The target here is a PAS domain S-box-containing protein from Methylobacteriaceae, and the binder is a 63-residue minibinder. Every structure and every binding effect below is inferred by computation; none has been observed in an experiment.

Target sequence: MTVVDLVRLFAEDLDVAVLVTDAQLDRPGPRILYANPGFARMSGYAASELVGLSPRVLQGQGTNREGTRQVQRALRAEGRFVGCLQNYRKGGDAYLCEIDVRAIRRLDGAPEAYIAFEREVVRRRGRPTRGGAGRYRPVAETPAPVFPPDRIPVFD
Starting design: MEEKIKKVLDYVHEGSKTKEEAMNKAKKVLQAVEALKEYSNDKNDEPLDYIIEELEDAIKKMK

Modelled complex:
């Protein structure tokens, strides 16, 4: 049993999208080791198509480069990224994705893997609430406790 | 669900030749389970809490 097998035991039936990658953040990595059914539904890729590829395949022309640089920076510096990025489904449709990524570290502190929790969101119609927290709503009704309640940086 | 708990705890304890190896497994599993619990559904809450408590206790005993 690996960390991936452990994640599969609990993530396979979650509504939230889940990815696990290796720790190679430099190109061409990181490599996807596991994608749950929720991720496959959201992205339009079968999980078998995703394993072995990089999450970079979900990026496209509209994906903000400062956002992707901030992912790299946060994961290297803190082992954690929370934010919103524009991704692209297999068919080419753009979607906004809230992302919470965390390192899984060995005893010596080096990252061995990253686990990501993701959900698709859309911009709310009308005036946003103060603080920006209400600007987006999830597309799927997930019972997940909440992506962080603080203001989430958006790179659209 | 008892099967999932057993699989996780067996992974931590099986095949480890040293305290350091067992500690490494326990800490990796704890990080993963804590993250999963934040996004888990209701049916996983108690099993994940039990696993977390068992891992925290095991880590204390290894130090």
């Amino acid at each position: 049993m690996t960390v991936v097998d452990l994640v599969r035991l609990f993530a396979e039936d979650l509504d939230v999208a889940v990815l696990v990658t290796d720790a190679q953040l430099d190109r061409p990595g990181p490599r996807i080791l596991y994608a749950n059914p929720g991720f496959a539904r959201m992205s339009g890729y079968a999980a078998s198509e995703l394993v072995g590829l990089s999450p970079r395949v979900l990026q496209g022309q509209g994906t903000n480069r400062e956002g992707t640089r901030q992912v790299q920076r946060a994961l290297r510096a803190e082992g954690r990224f929370v934010g919103c990025l524009q991704n692209y489904r297999k068919g080419g449709d753009a979607y906004l994705c809230e992302i919470d990524v965390r390192a899984i570290r060995r005893l010596d502190g080096a990252p061995e893997a990253y686990i990501a929790f993701e959900r698709e969101v859309v911009r709310r119609r009308g005036r946003p609430t103060r603080g920006g927290a209400g600007r987006y709503r999830p597309v799927a009704e997930t019972p997940a406790p909440v992506f962080p309640p603080d203001r989430i940086p958006v790179f659209d | 669900m008892e099967e999932k708990i057993k699989k996780v705890l067996d992974y931590v304890h099986e095949g480890s030749k040293t305290k350091e190896e067992a500690m490494n497994k326990a800490k990796k599993v704890l990080q993963a389970v804590e993250a999963l619990k934040e996004y888990s559904n209701d049916k996983n809450d108690e099993p994940l809490d039990y696993i977390i408590e068992e891992l925290e206790d095991a880590i204390k005993k290894m130090k």

The starting design is modelled as three helices. Helix 1 lies along the target's M1, L6, L9 and F10, with K4 making an H-bond to the backbone of L9. Helix 2 carries most of the contact. Its M23, N24 and K27 meet the target's L107, K28 pairs with E112, and Q31 makes an H-bond to the backbone of R105. Further along, A35 and L36 cover nonpolar surface that includes F117, E38 pairs with R102, and Y39 makes an H-bond to D100. In the loop after helix 2, K43 pairs with D13 and N44 touches F10, while L48 and I51 of helix 3 also rest on F10. The reference is always the best design so far, beginning with this one, and a candidate's edits are kept only if it is predicted to bind better.

Q: Compare the K4E, Y11S, K28Y, N44D candidate with the reference: which is predicted to bind the target more tightly?

A: The reference does, by the model's estimate, so none of the four edits is kept. In helix 1, K4 gives up its H-bond to the target's L9 backbone when it becomes E, and S11 still touches M1. In helix 2, Y28 gains V3 but loses the salt bridge with E112. In the loop, D44 stays against F10 but now sits near D13, another acid. That like charge probably hurts, though the four edits can't be separated.

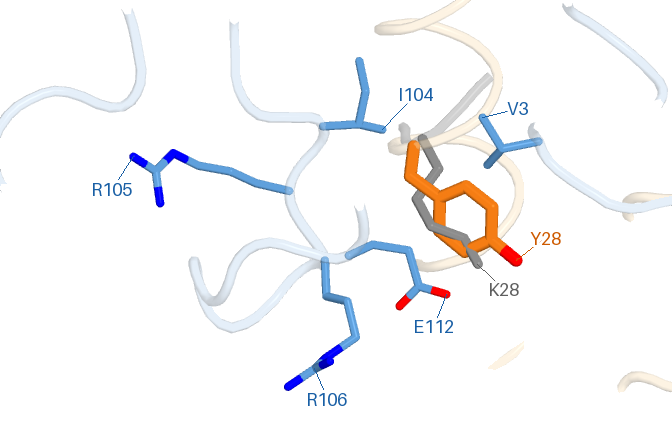
K28Y in close-up, with the old side chain in gray, the new one in orange and the target's V3, I104, R105, R106 and E112 in blue. Here and below, any dashes link polar atoms that lie close in one sampled model; the text counts only contacts that most of the models share.

Q: Can N24M, K28L and E56K together be regarded as beneficial for engagement of the target?

A: Yes, the trio is predicted to be beneficial, and the reference now carries M24, L28 and K56. The contacts don't make the gain obvious. In helix 2, N24 touches the target's R106 and L107 and makes an H-bond to L107's backbone, whereas M24 keeps only the L107 contact. K28 loses its salt bridge with E112, and L28 touches V3, I104 and E112 instead. Position 56, in helix 3, has no steady target contact before or after. More nonpolar contact may outweigh the lost polar bonds, but no single edit can take the credit.

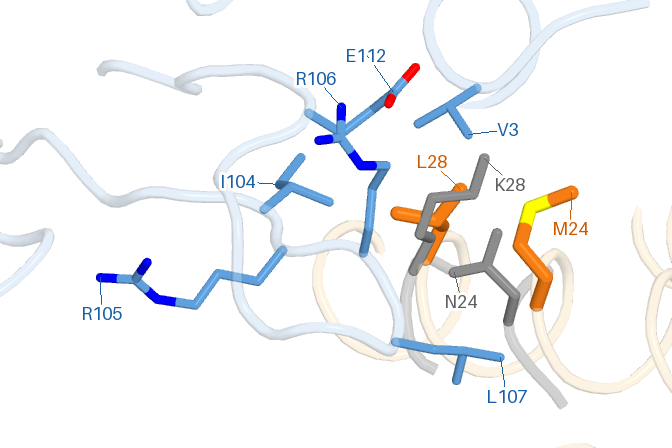
N24M and K28L in close-up, with the target's V3, I104, R105, R106, L107 and E112.

Q: What's the predicted effect of L28A, V29K and L36F on binding to the target?

A: Negative, and by a large margin, so the reference is unchanged. All three positions are in helix 2. A28 is too short to do more than graze the target's V3 and I104, where L28 rests firmly on both and on E112. K29 still touches L6 and adds M1. F36 keeps V7, F10 and F117 and reaches A11 and L14, but leaves I115. Lost nonpolar contact at 28 is a plausible part of the cause, though the larger ring at 36 could matter as much.

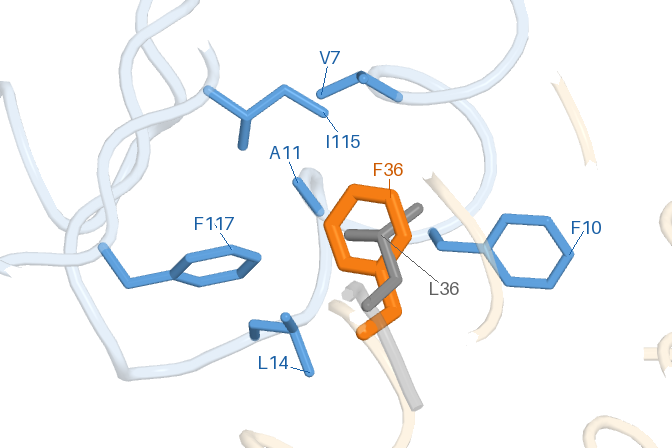
L36F in close-up, with the target's V7, F10, A11, L14, I115 and F117.

Q: Tell me if K4Q, V8E, L28F and N44I, made together, compromise binding.

A: Yes, binding is predicted to be compromised, and the reference stays. In helix 1, Q4 touches the target's L9 but drops the H-bond to its backbone, and E8 puts a charge against L6 where V8 rests on L6 and F10. In helix 2, F28 keeps V3, I104 and E112 and adds R105. In the loop, I44 trades N44's H-bond to the F10 backbone for contact with F10 and L14. A charged E8 on a nonpolar patch is a likely weakness, but the set doesn't isolate it.

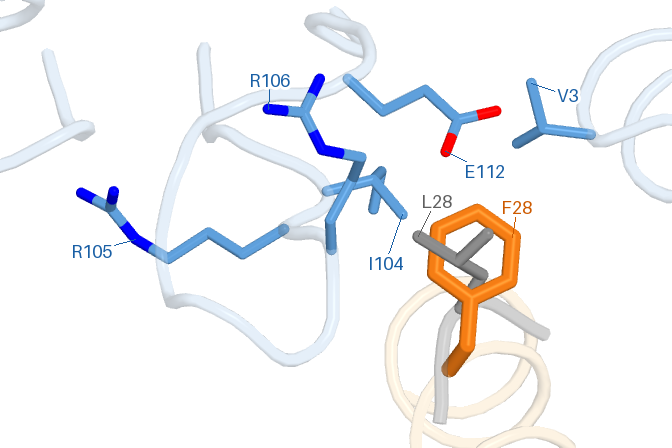
L28F in close-up, with the target's V3, I104, R105, R106 and E112.

Q: Which direction does the predicted affinity for the target move with Y39Q?

A: Downward, so Y39 is kept. This is a single edit, so the predicted loss belongs to it. Near the end of helix 2, Y39 touches the target's V16, D100, F117 and P145 and makes an H-bond to D100. Q39 keeps only the F117 contact. The likely reason is that Q lacks the aromatic ring that covers this mixed patch, and here it doesn't recover the polar bond either.

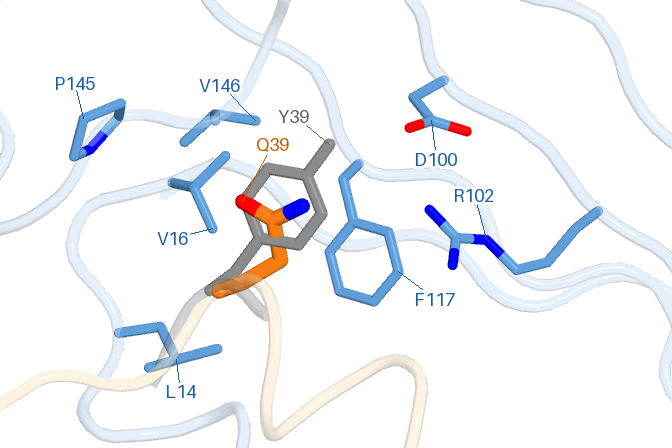
Y39Q in close-up, with the target's L14, V16, D100, R102, F117, P145 and V146.

Q: Would the Y11W candidate be predicted to bind the target better or worse than the reference?

A: Neither; the two are predicted to be about the same, and Y11 stays for now. In helix 1, Y11 touches the target's M1, T2 and L6. W11 narrows that to M1 but adds an H-bond to M1's backbone. Elsewhere, L28 loses V3 and I104 while K4 gains L9. The new polar bond may roughly offset the lost contacts.

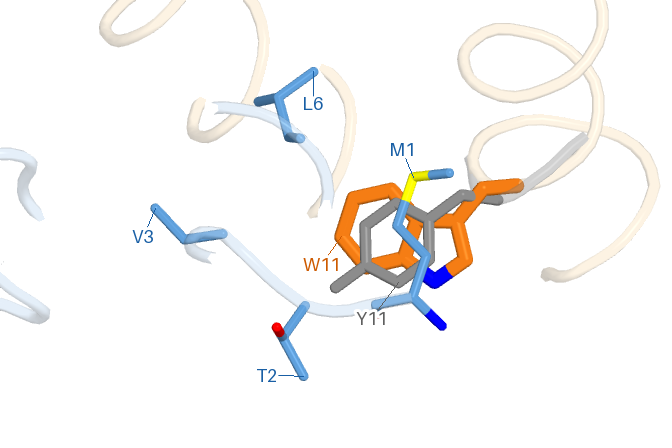
Y11W in close-up, with the target's M1, T2, V3 and L6.

Q: Compare the K7G, Y39F, N41T, L48E candidate with the reference: which is predicted to bind the target more tightly?

A: The reference, according to the prediction, so all four edits are dropped. In helix 1, G7 has no side chain and barely reaches the target's M1 and L6, where K7 rests on M1 and L9. F39 keeps the ring against V16, D100 and F117 and gains F147, but loses the H-bond to D100. In the loop, T41 swaps L14 for P143, and in helix 3, E48 still touches F10. The missing bond at 39 is a reasonable suspect, not a proven one.

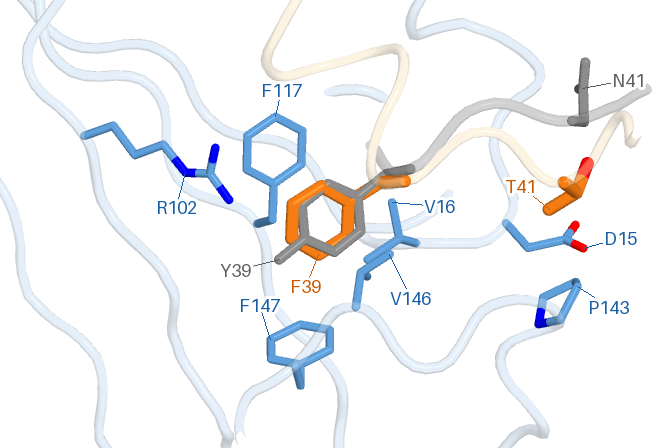
Y39F and N41T in close-up, with the target's D15, V16, R102, F117, P143, V146 and F147.

Q: Can Y11F, Q31L, S40F and L48D together be regarded as beneficial for engagement of the target?

A: No, the set is predicted to be strongly detrimental, and the reference holds. The model can't place this candidate with confidence, so its new contacts can't be read. What is at stake is clear from the reference: Y11 on the target's M1, T2 and L6, Q31 on I104 with an H-bond to the R105 backbone, S40 just grazing L14, and L48 on F10. L31 can't make Q31's side-chain H-bond, which may contribute, but the edits aren't separable.

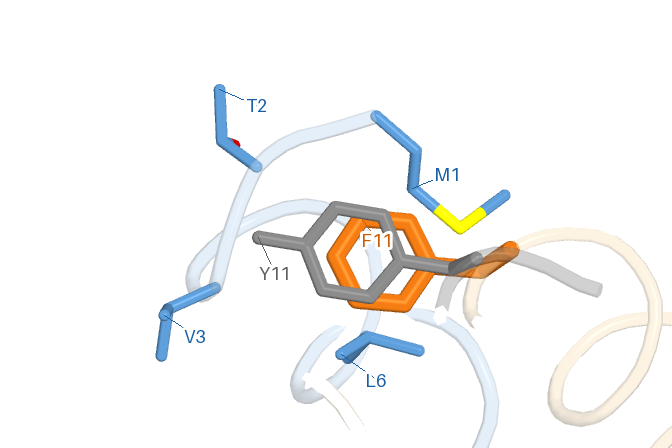
Y11F in close-up, with the target's M1, T2, V3 and L6.

Q: What's the predicted effect of K7Q, L28K and A35Q on binding to the target?

A: Neutral, so the reference doesn't change. Q7 in helix 1 keeps the target's L9 but not M1. In helix 2, K28 brings back the salt bridge with E112 while giving up V3, and Q35 keeps R102 and F117 and adds an H-bond to the backbone of A103. Gains in polar bonding may balance the lost contacts, which include Y11 leaving T2 and L6. At 28, then, a long basic side chain looks tolerable in this company.

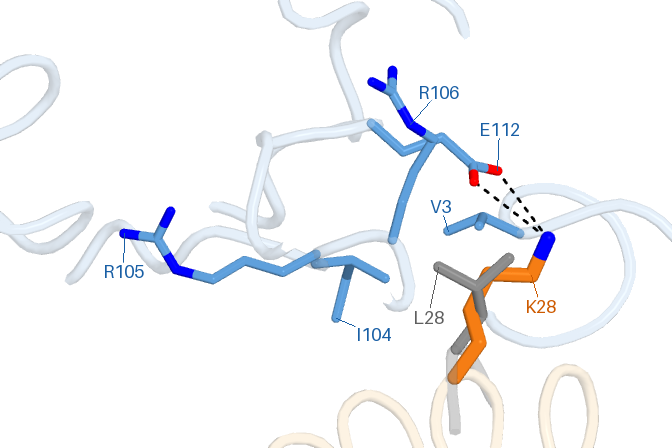
L28K in close-up, with the target's V3, I104, R105, R106 and E112.

Q: Tell me if S40I compromises binding.

A: Yes, the model predicts that it does, and S40 stays. This loop residue only grazes the target's L14, and I40 rests on it properly. M24 and K27 also gain contact with R106. Against that, V8 loses L6 and N44 loses F10. The bulkier side chain may disturb its neighbors enough to cancel its own new contact.

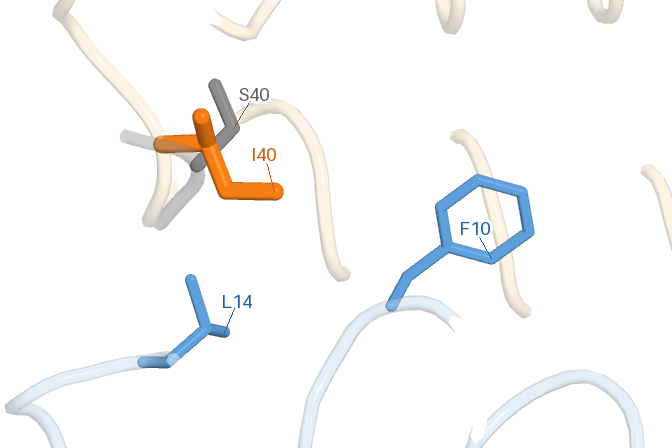
S40I in close-up, with the target's F10 and L14.

Q: Which direction does the predicted affinity for the target move with L28F, L36A and I51T?

A: Downward, and the reference is kept. In helix 2, F28 holds the target's V3 and I104 but leaves E112, while A36 only grazes F10 and F117, where L36 covers V7, F10, I115 and F117. In helix 3, T51 loses I51's contact with F10. The candidate gives up much nonpolar contact, which probably explains the drop, though the share due to each edit is unknown.

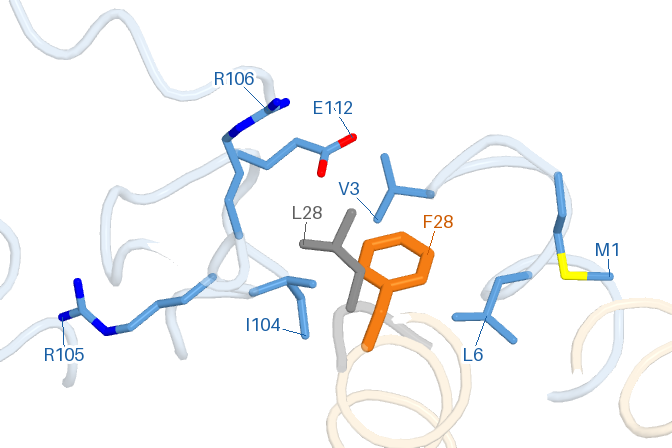
L28F in close-up, with the target's M1, V3, L6, I104, R105, R106 and E112.

Q: Would the K4R candidate be predicted to bind the target better or worse than the reference?

A: Better than the reference, so R4 is carried forward. Made alone, this edit owns its predicted gain. In helix 1, K4 makes an H-bond to the backbone of the target's L9 and touches F10. R4 keeps both and adds contact with L9 itself. The larger basic side chain likely covers more surface without losing the polar bond, even though Y11 and V8 give up some contacts nearby.

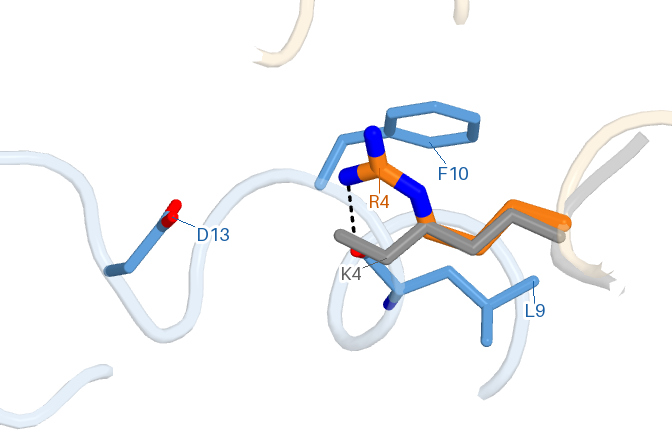
K4R in close-up, with the target's L9, F10 and D13.

Q: Compare the K7I candidate with the reference: which is predicted to bind the target more tightly?

A: Neither; they look equivalent in the prediction, and K7 stays. This helix 1 residue touches the target's L9 as K and as I alike. Around it, Y11 regains L6 and L36 gains A11, while V33 loses L6 and N41 loses its H-bond to D13. With the main contact unchanged, charge at this position seems to matter little.

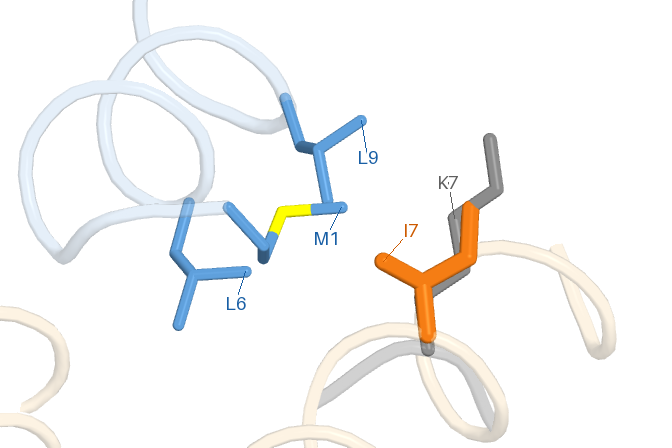
K7I in close-up, with the target's M1, L6 and L9.

Q: Can E38Q, Y39I, N41K and K43R together be regarded as beneficial for engagement of the target?

A: No, the group is predicted to be strongly detrimental, and the reference stands. At the end of helix 2, Q38 replaces E38's salt bridge with the target's R102 by an H-bond, and I39 keeps V16 and F117 but loses D100 and F147. In the loop, K41 loses N41's H-bond to D13 and its contact with L14, while R43 gains an H-bond to D13's backbone. I39 has neither a ring nor a polar group, a likely handicap here, but the other edits may share the blame.

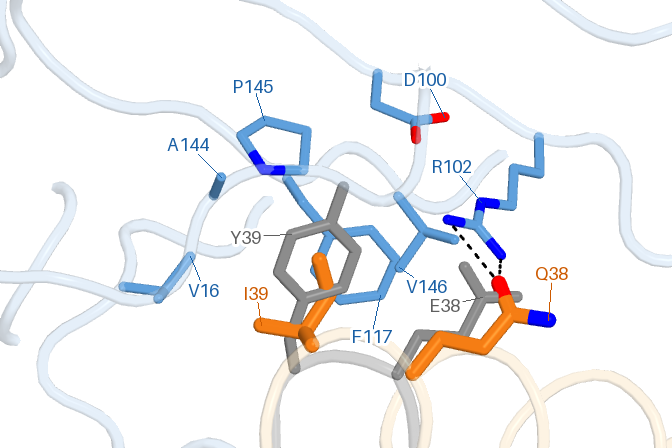
E38Q and Y39I in close-up, with the target's V16, D100, R102, F117, A144, P145 and V146.

Q: What's the predicted effect of Y11W, S40A, N44I and L48T on binding to the target?

A: Positive, and the reference now carries W11, A40, I44 and T48 alongside R4, M24, L28 and K56. In helix 1, W11 adds an H-bond to the backbone of the target's M1. In the loop, A40 still only grazes L14 and P143, and I44 exchanges N44's H-bond to the F10 backbone for contact with F10 and L14. In helix 3, T48 stays on F10. R4 also gains a salt bridge with D13. That new charge pairing may help, but the gain belongs to the group.

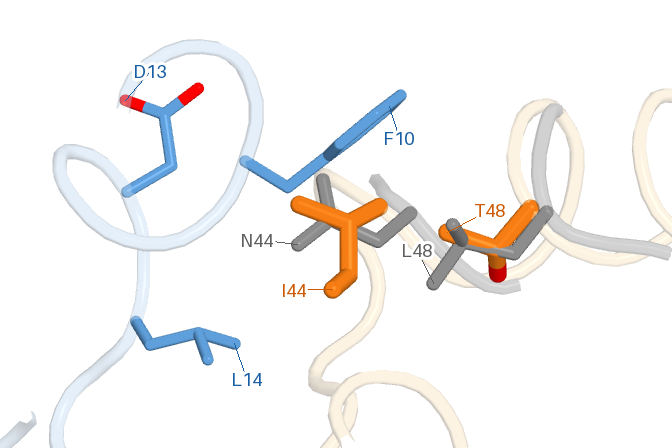
N44I and L48T in close-up, with the target's F10, D13 and L14.

Q: Tell me if K27W, L36F and A40I, made together, compromise binding.

A: Yes, binding is predicted to be badly compromised, and the reference is kept. W27 in helix 2 actually gains, touching the target's R106 as well as L107 and making H-bonds to the backbones of R105 and R106. F36 keeps all of L36's contacts and adds L14, while I40 in the loop has no steady contact. However, the whole binder shifts, and R4 loses its salt bridge with D13. Three bulkier side chains may simply not fit the old placement.

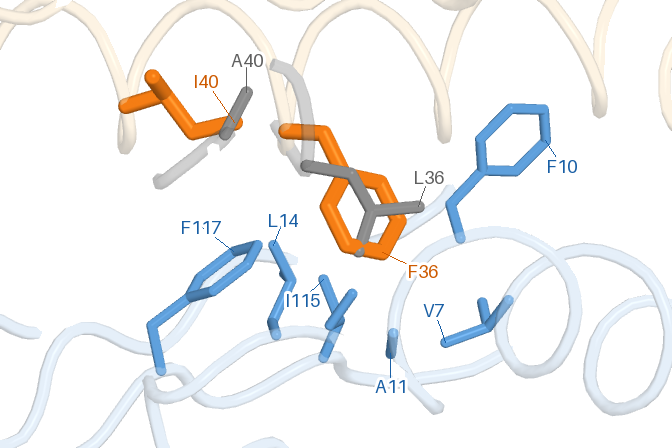
L36F and A40I in close-up, with the target's V7, F10, A11, L14, I115 and F117.

Q: Which direction does the predicted affinity for the target move with W11I, Q31M and A35V?

A: Sharply downward, so nothing is kept. Again the model finds no placement it trusts, and the new contacts can't be read. In the reference, W11 touches the target's M1 and makes an H-bond to its backbone, Q31 does the same with I104 and the R105 backbone respectively, and A35 rests on R102 and F117. I11 and M31 can't make those side-chain H-bonds, which may explain part of the loss.

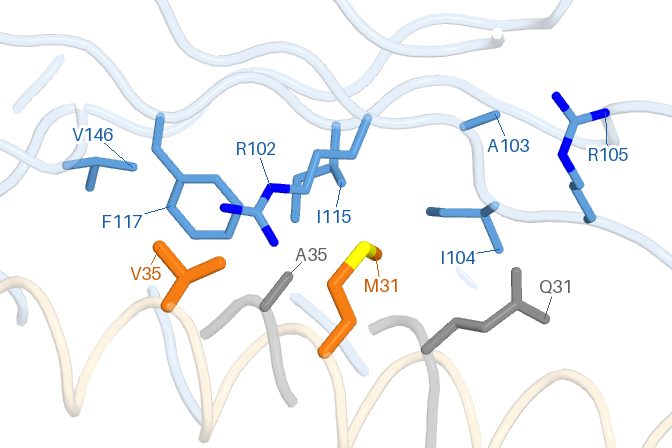
Q31M and A35V in close-up, with the target's R102, A103, I104, R105, I115, F117 and V146.

Q: Would the V8T, H13F, M24V, K61E candidate be predicted to bind the target better or worse than the reference?

A: Neither; about the same, so the reference remains. In helix 1, T8 keeps the target's L6 but loses F10, and position 13 has no steady contact either way. In helix 2, V24 stays on L107 just as M24 does. Position 61, in helix 3, is also free of steady contact. Most of these edits leave the interface as it was, which fits the flat result, although R4 loses its H-bond to the L9 backbone.

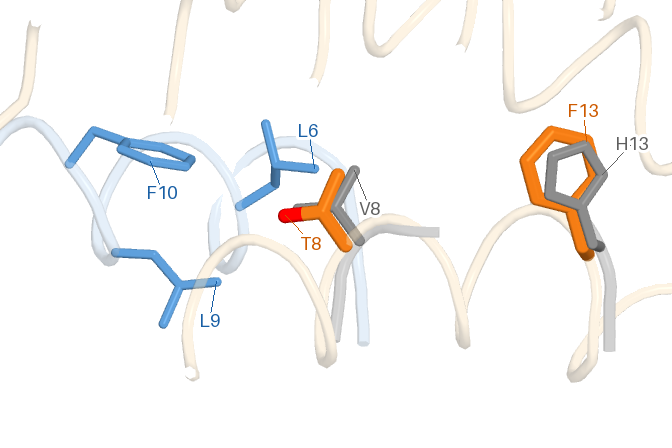
V8T and H13F in close-up, with the target's L6, L9 and F10.

Q: Compare the M24Y, L28R, V33H, A35L candidate with the reference: which is predicted to bind the target more tightly?

A: The reference, by a wide predicted margin. All four edits are in helix 2. Y24 keeps the target's L107, R28 gains L6 and a salt bridge with E112, and H33 rests on F10. L35, though, leaves R102 and F117 for I104, and in helix 1 R4, K7 and V8 all lose contacts with L9 or F10. The larger side chain at 35 may not fit where A35 does, but the set leaves that open.

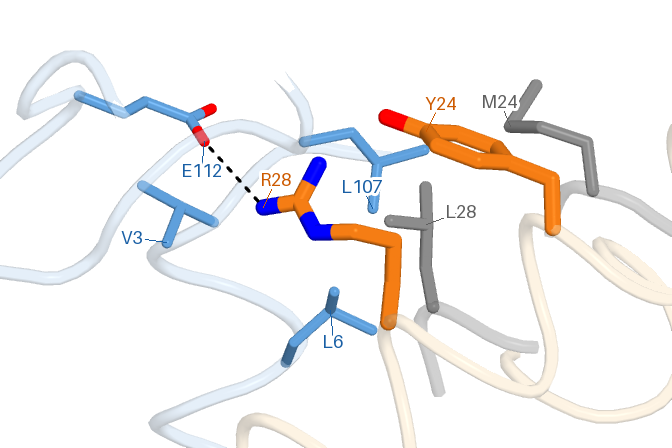
M24Y and L28R in close-up, with the old binder laid onto the new pose and the target's V3, L6, L107 and E112.

Q: Which design is the overall best?

A: The last reference, which carries K4R, Y11W, N24M, K28L, S40A, N44I, L48T and E56K. It is predicted to bind far better than the starting design, and its modelled interface is confident.

Final design: MEERIKKVLDWVHEGSKTKEEAMMKAKLVLQAVEALKEYANDKIDEPTDYIIEELKDAIKKMK

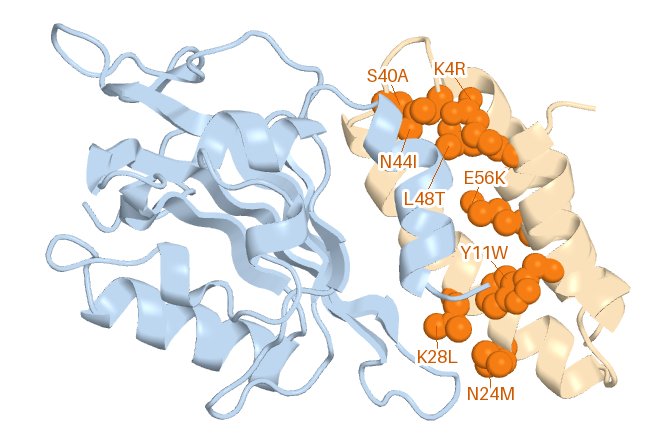
The whole final complex, with the target in pale blue, the binder in pale orange and the side chains that differ from the start as orange spheres.

Q: What does this target want from a binder?

A: The predictions favor a mostly nonpolar helix 2 with a few well-placed polar groups. L36 covers the target's V7, F10, A11, I115 and F117, and both A and F there appear only in losing sets. Y39 is the clearest need: Q alone weakens predicted binding, and F and I fall in losing sets, so a ring with a polar group suits V16, F117 and D100. Q31 is best left alone, since L and M both appear in candidates with no trusted placement. A35 tolerates Q in a neutral set, while V and L sit in strongly losing ones.

In helix 1, position 4 wants a long basic side chain that reaches the L9 backbone and lies near D13. R is favored on its own, and E and Q occur only in losing sets. Position 11 accepts Y or W, and position 7 accepts K, Q or I.

In the loop, position 40 should stay small, because I alone is predicted to hurt. I44 has a mixed record, losing in one set and winning in another, while D44 places an acid near D13. Position 48 does well as L or T, with acids there only in losing sets. Position 28 is less settled: L comes in with a winning set and K is neutral in another, whereas A, F, Y and R appear only in losing ones. Above all, avoid added bulk where contact is already close, and don't assume that more contacts mean tighter predicted binding.